Q: The target is the regulatory protein RecX from Veillonellaceae.

Target sequence: MKRASLSPEDQVRSIHFKYEIPEDRVQAALDRGFRFGDVDQAALLSCLSEASMEDILAMRKDDPWGVIKKKLGLTAAVYEKTYLLHRAERLERFYGISAQRALTLLEEGYSNHWIRLAYLLEQHTGVKTEDIVHSRKKSEKWKPWAERVLHVSPEDFTAWIAETRNPSLAKKQ

Starting nanobody, numbered sequentially along the chain: QLQLVESGGGLVQAGGSMRLSCAASRNIFPYKMGWHRQAPGKQRELVAKIILEITTYADSVKGRFTISRDNTKNTVYLQMNSLKVEDTAVYYCAAFNRGTKEKYWGQGTQVTVSS

Folding the sequences together gives this model.
Amino acid sequence: MKRASLSPEDQVRSIHFKYEIPEDRVQAALDRGFRFGDVDQAALLSCLSEASMEDILAMRKDDPWGVIKKKLGLTAAVYEKTYLLHRAERLERFYGISAQRALTLLEEGYSNHWIRLAYLLEQHTGVKTEDIVHSRKKSEKWKPWAERVLHVSPEDFTAWIAETRNPSLAKKQ
Amino acid sequence: QLQLVESGGGLVQAGGSMRLSCAASRNIFPYKMGWHRQAPGKQRELVAKIILEITTYADSVKGRFTISRDNTKNTVYLQMNSLKVEDTAVYYCAAFNRGTKEKYWGQGTQVTVSS
């Protein structure tokens, strides 16, 4: 976790990016004096439950997070499964892999980045995402692996990565 | 726009069984799906809900009702066993999108349990 000394604008953008909550709602919560860490947590729990971020922040005034999770029905099992589903839904919205396929791979322990790049290669090569993620070892760099195994030039791969709808994967190393 | 159509309701004797179906117009995989019911003069209440394989039931139906889903058919089911007169209600299928907070409702199906 990076040390938080984010500008107010970067705090709003961070929460908006992670949880897809409109920036004006995030800004309003911060303007009302809620701490960034509490807004971030409330936004996450909103993604996992029926409650709005604002309703969860209202609970936060009186309750610790453990009590809030209990009130939201977020047992450990529900929390874990729903969090993976949230990640899978984002992979589908941003990259097009079905949430069901993404969820299976997330449950196997693969990262969003791994799944996203494997799916990008499937779209261009026809090799199934699942076969790609199971074949590449964590120690192997994506471009050399794709060139050796899939015969994808590094130039093509770079271009395909650049054309995706979510540039955040270009920032994650 | 997700559309939900319930079926399977009708008249059944107390102690009997009935299965409700809810057909959705599109993929239900990411949705929290549920059954609610509304008896005459009462507020609509949660009966059962399901997200992925995780199910939750109202105390009044635990052990008697089972919610299930078939994602390949975009259908949710409510198996109702050991029916009681107090289970008489209009039963509504619901879908909830956690990201948008949008909730979708079917038009309902009547279940009547006679003594």

A: The structures and binding effects discussed here are all computed predictions, not measurements.

Q: What does I54F do in the binder's CDR2?

A: This mutant is expected to be a much stronger binder and becomes the best design so far. Ile54 lies against the target's Val78 and Lys81, and the larger ring also reaches Ala77, probably covering that helix better. Elsewhere, binder Lys49 gains a salt bridge to target Glu50.

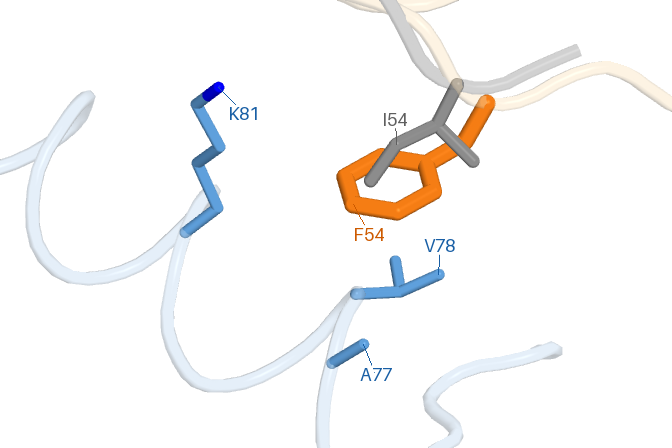
I54F beside target Ala77, Val78 and Lys81, with the old side chain gray, the new one orange and target residues blue. In every panel, a dashed line is a polar contact in that particular model; a bond that most other predictions lack is treated as absent in the text.

Q: With Phe54 in place, what about nearby L52V?

A: It scores below the best design so far, so Leu52 stays. Leucine touches the target's Lys81 and Leu85, whereas valine keeps only Lys81, apparently too short to reach its hydrophobic partner.

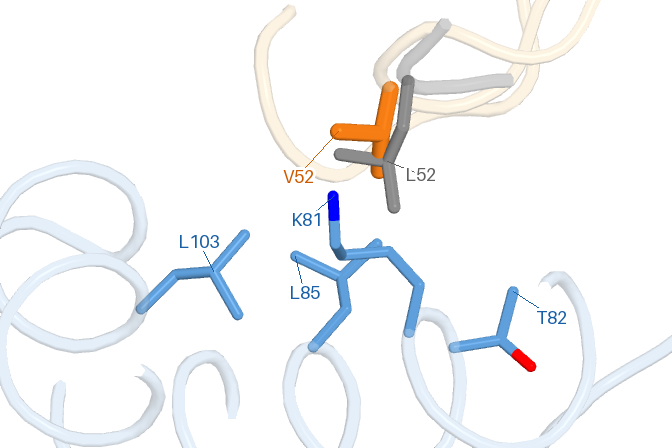
L52V with target Lys81, Thr82, Leu85 and Leu103.

Q: How does P30T+K32T fare in CDR1?

A: The modelled interface improves, and both mutations carry forward. Thr30 rests against target Glu89 as proline does, while Thr32 gives up lysine's salt bridge to target Glu50 and hardly reaches that residue. Binder Leu52 regains a contact with target Leu103, but the contacts do not clearly explain the gain or show which mutation supplies it.

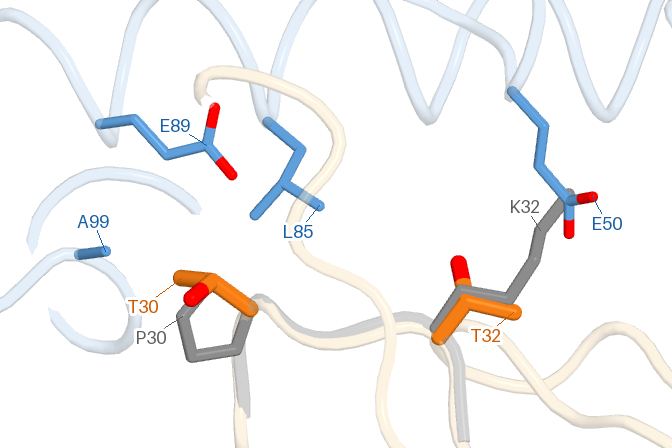
P30T+K32T with target Glu50, Leu85, Glu89 and Ala99.

Q: And T32I+F96V, spanning CDR1 and CDR3?

A: The pair is expected to enhance affinity and joins the best design so far. Where threonine only grazes Glu50, Ile32 fits against Ser49 and Glu50 in a target loop. Val96 keeps phenylalanine's contact with Glu50, and binder Lys101 now also leans on Glu50 and Ala51. A closer fit around this loop may be the reason, though neither mutation is tested alone.

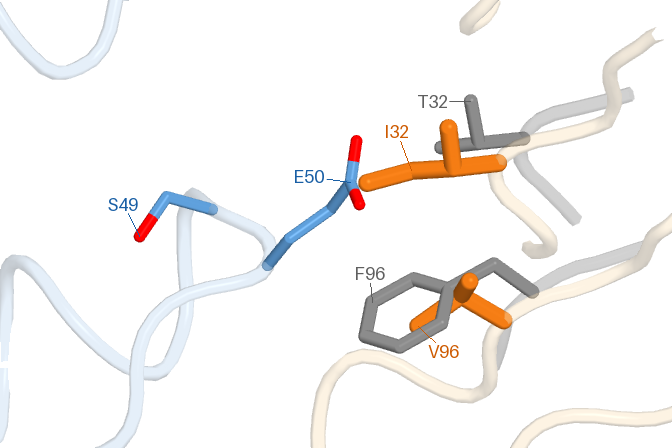
T32I+F96V with target Ser49 and Glu50.

Q: What happens with F29N+T30R in CDR1?

A: The modelled interface deteriorates sharply, and the pair is dropped. Phe29 sits in a largely hydrophobic patch formed by the target's Leu85, Ala99, Gln100 and Leu103, while Asn29 touches only Glu89. Arg30 leaves Glu89 for a salt bridge with target Glu20, but lies near the like charge of target Arg93. The binder also shifts, breaking the salt bridge between its Glu53 and target Lys81. Lost hydrophobic contact and charge repulsion could both contribute.

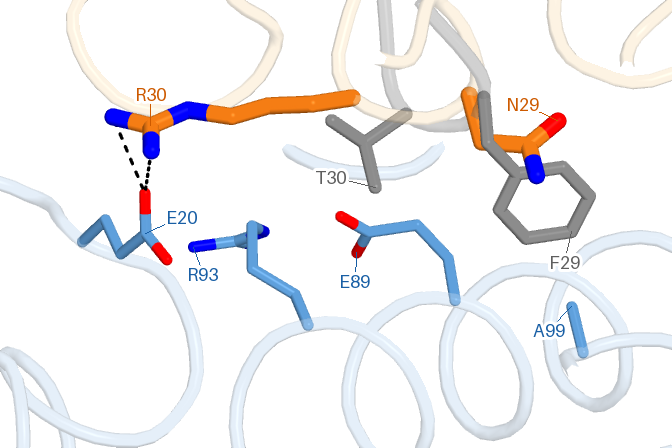
F29N+T30R, with the old binder laid onto the new pose, near target Glu20, Glu89, Arg93 and Ala99.

Q: What about F29G+E53D, in CDR1 and CDR2?

A: This mutant scores far below the best design so far. Glycine has no side chain to fill the patch that Phe29 occupies. Aspartate keeps the charge of Glu53 but is shorter, and the salt bridge to target Lys81 disappears. Neither new residue holds a stable contact with the target, so either loss may matter.

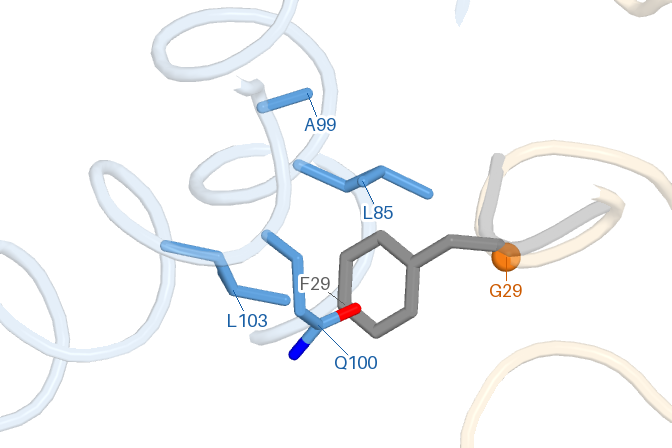
F29G with target Leu85, Ala99, Gln100 and Leu103.

Q: What is the effect of R98H in CDR3?

A: It is expected to hurt a great deal. Arg98 hydrogen-bonds to the backbone of target Cys47, lies along Leu85 and forms a salt bridge with Glu89. Histidine, shorter and mostly neutral, retains only the backbone bond, so it seems unable to span the same surface. Binder Lys101 also loses a hydrogen bond to target Ser46.

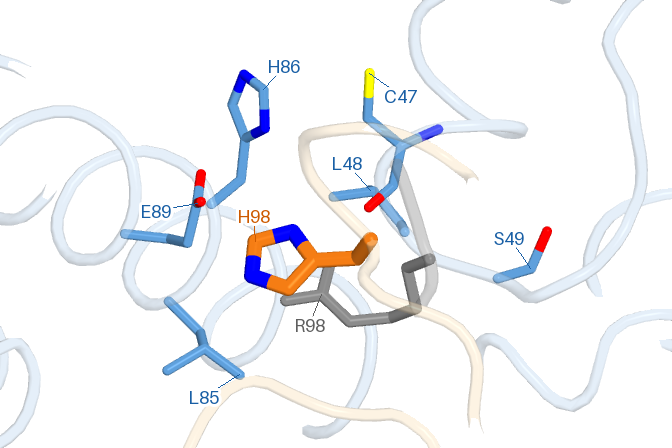
R98H with target Cys47, Leu48, Ser49, Leu85, His86 and Glu89.

Q: How does E53D+R98W compare?

A: It is expected to be a far weaker binder than the best design so far. Trp98 keeps the bond to the target's Cys47 backbone and touches Cys47, Leu48, Thr82, Leu85 and His86, but cannot replace the salt bridge to Glu89. Asp53 again loses target Lys81. Broad ring contact apparently fails to offset the lost charge pairs, although the effects of the mutations cannot be separated.

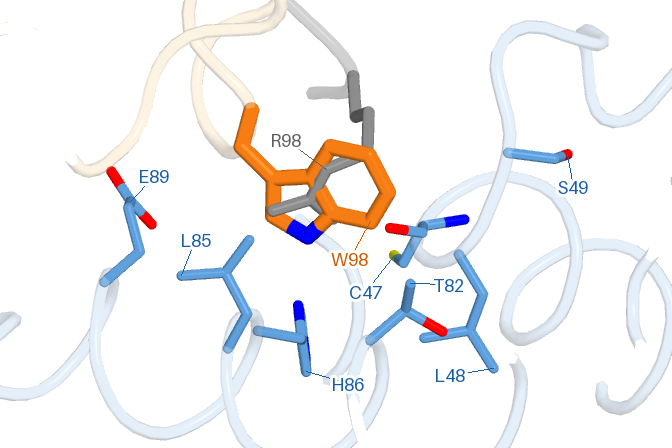
R98W with target Cys47, Leu48, Ser49, Thr82, Leu85, His86 and Glu89.

Q: And K101L, further along CDR3?

A: This mutation is expected to reduce affinity, so Lys101 stays. Lysine hydrogen-bonds to the target backbone at Ser46, Ser49 and Ala51, and to the Ser46 side chain. Leucine merely rests against Glu50 and Ser52. Backbone carbonyls at the end of a helix suit a positively charged donor, which probably explains the preference.

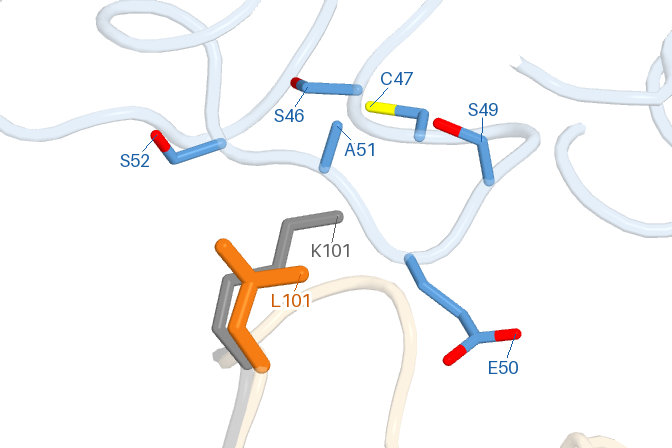
K101L with target Ser46, Cys47, Ser49, Glu50, Ala51 and Ser52.

Q: What does I32R+V96R do?

A: The modelled interface deteriorates greatly. Arg32 keeps isoleucine's contacts with target Ser49 and Glu50 and adds a hydrogen bond to the Leu48 backbone. Arg96, however, all but loses Glu50, and neither arginine forms a salt bridge with it. Binder Lys101 loses part of its hydrogen-bond network, suggesting that extra bulk and positive charge disturb the fit at this loop.

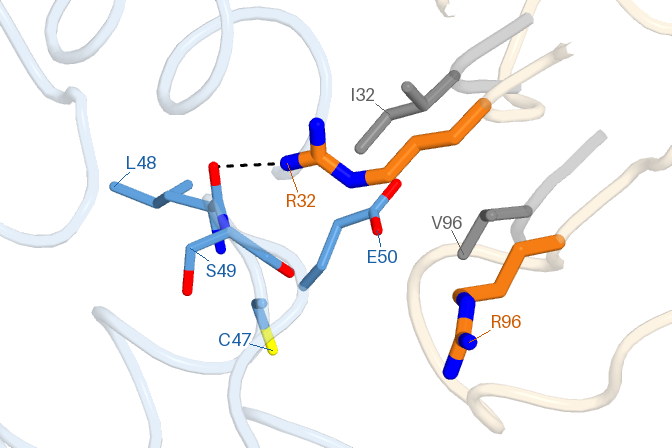
I32R+V96R with target Cys47, Leu48, Ser49 and Glu50.

Q: What about R98F?

A: It scores about level with the best design so far, which keeps Arg98. Phenylalanine gives up the hydrogen bond to target Cys47 and the salt bridge to Glu89, but nestles against Leu48, Thr82, Leu85 and His86. Binder Lys101 picks up a bond to the Cys47 backbone while losing one to Ser46. The ring's contacts plausibly compensate, so a charge at position 98 appears dispensable.

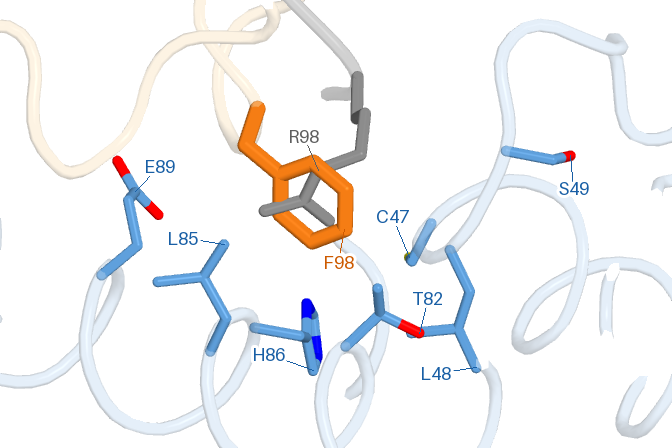
R98F with target Cys47, Leu48, Ser49, Thr82, Leu85, His86 and Glu89.

Q: How does F29N+I51Y fare, across CDR1 and CDR2?

A: The pair is expected to reduce affinity severely. Asn29 hydrogen-bonds to target Gln100 but abandons phenylalanine's hydrophobic contacts. Ile51 only brushes target Thr82 and Leu85, whereas Tyr51 presses against Thr82 and hydrogen-bonds to it. Binder Arg98 also loses Leu85. The new polar bonds seem a poor trade, consistent with the other mutants lacking Phe29, though tyrosine may share the responsibility.

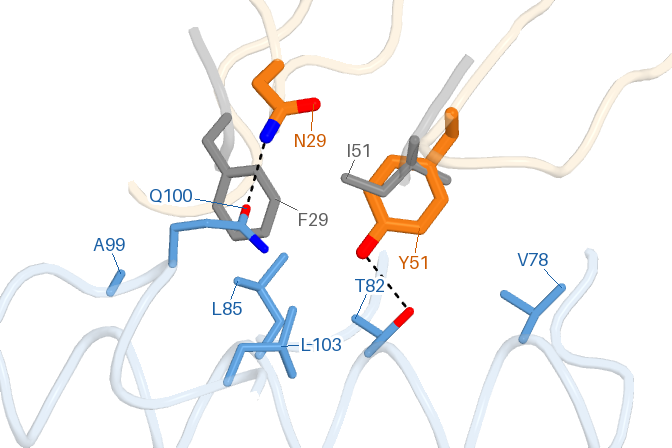
F29N+I51Y with target Val78, Thr82, Leu85, Ala99, Gln100 and Leu103.

Q: And I51L+F54N, both in CDR2?

A: Predicted binding is essentially unchanged, and neither mutation is kept. Asn54 retains target Val78 but loses Ala77 and Lys81. Meanwhile Leu51 settles against target Leu85, and binder Leu52 reaches Leu103. These gains may balance the loss of the ring.

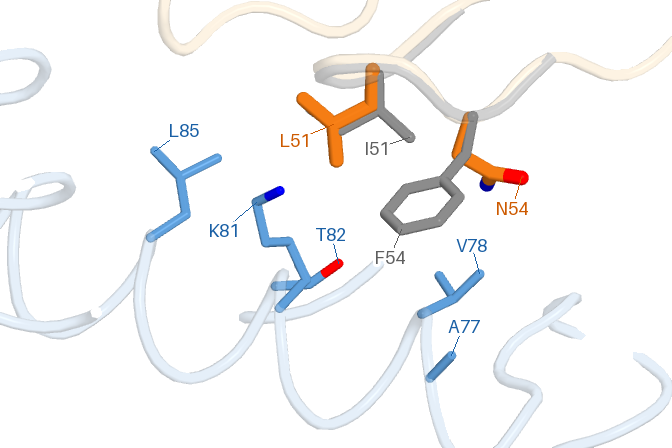
I51L+F54N with target Ala77, Val78, Lys81, Thr82 and Leu85.

Q: What follows from R98Q+K101S in CDR3?

A: This mutant is expected to be a weaker binder. Gln98 trades arginine's contacts for a hydrogen bond from its own backbone to target His86. Ser101 touches target Ser46 and Cys47 without any of lysine's hydrogen bonds. The binder shifts position, perhaps because the shorter, neutral side chains no longer hold CDR3 in place.

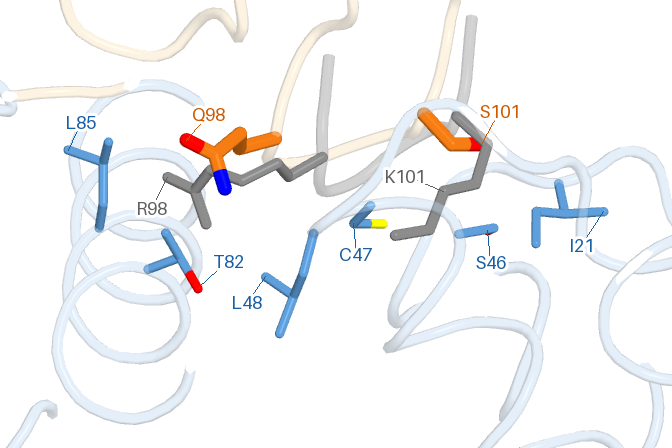
R98Q+K101S, with the old binder laid onto the new pose, near target Ile21, Ser46, Cys47, Leu48, Thr82 and Leu85.

Q: What about I32H+K101I?

A: It scores below the best design so far. His32 preserves the contacts with target Ser49 and Glu50, but Ile101 leaves that loop for target Ile21. The pose changes, and binder Arg98 loses its bond to the Cys47 backbone. Given K101L, losing lysine's hydrogen bonds is a likely cause, although histidine's effect is not isolated.

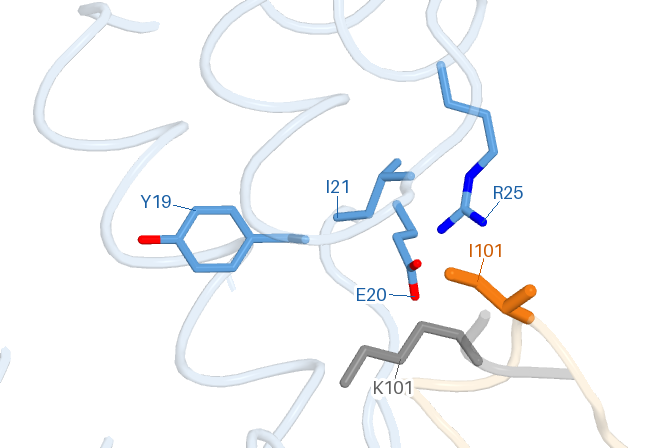
K101I, with the old binder laid onto the new pose, near target Tyr19, Glu20, Ile21 and Arg25.

Q: Which design comes out best overall?

A: The one carrying P30T+K32I+I54F+F96V relative to the start. It scores far above the starting nanobody, and its interface is predicted with confidence.

Its sequence: QLQLVESGGGLVQAGGSMRLSCAASRNIFTYIMGWHRQAPGKQRELVAKIILEFTTYADSVKGRFTISRDNTKNTVYLQMNSLKVEDTAVYYCAAVNRGTKEKYWGQGTQVTVSS

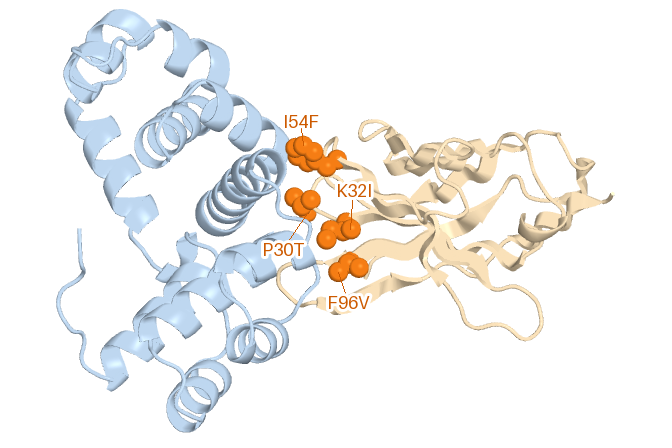
The whole final complex, with the target pale blue, the binder pale orange and side chains that differ from the start as orange spheres.

Q: What does this target want from a binder?

A: Along the target's helices, the predictions favor hydrophobic side chains: binder Phe29 against Leu85, Ala99 and Leu103, Leu52 reaching Leu85, and Phe54 over Ala77, Val78 and Lys81. They also favor Glu53, long enough to pair with target Lys81. The evidence for Phe29 and Glu53 comes only from paired mutations, and Asn54 is tolerated alongside Leu51.

Around the target's Glu50 loop, they favor binder Lys101 donating hydrogen bonds to the backbone, with the aliphatic pair Ile32 and Val96 alongside and Lys49 supplying a salt bridge. Binder position 98 can take either arginine, reaching target Glu89, or phenylalanine, covering the surface around Leu48 and Leu85.

The predictions argue against Val52, His98 and replacing Lys101 with uncharged residues. In the combinations tried, they also disfavor glycine or asparagine at 29, aspartate at 53, and arginines at 32 and 96. An added hydrogen bond or salt bridge is not expected to help much if the existing fit is lost along the way.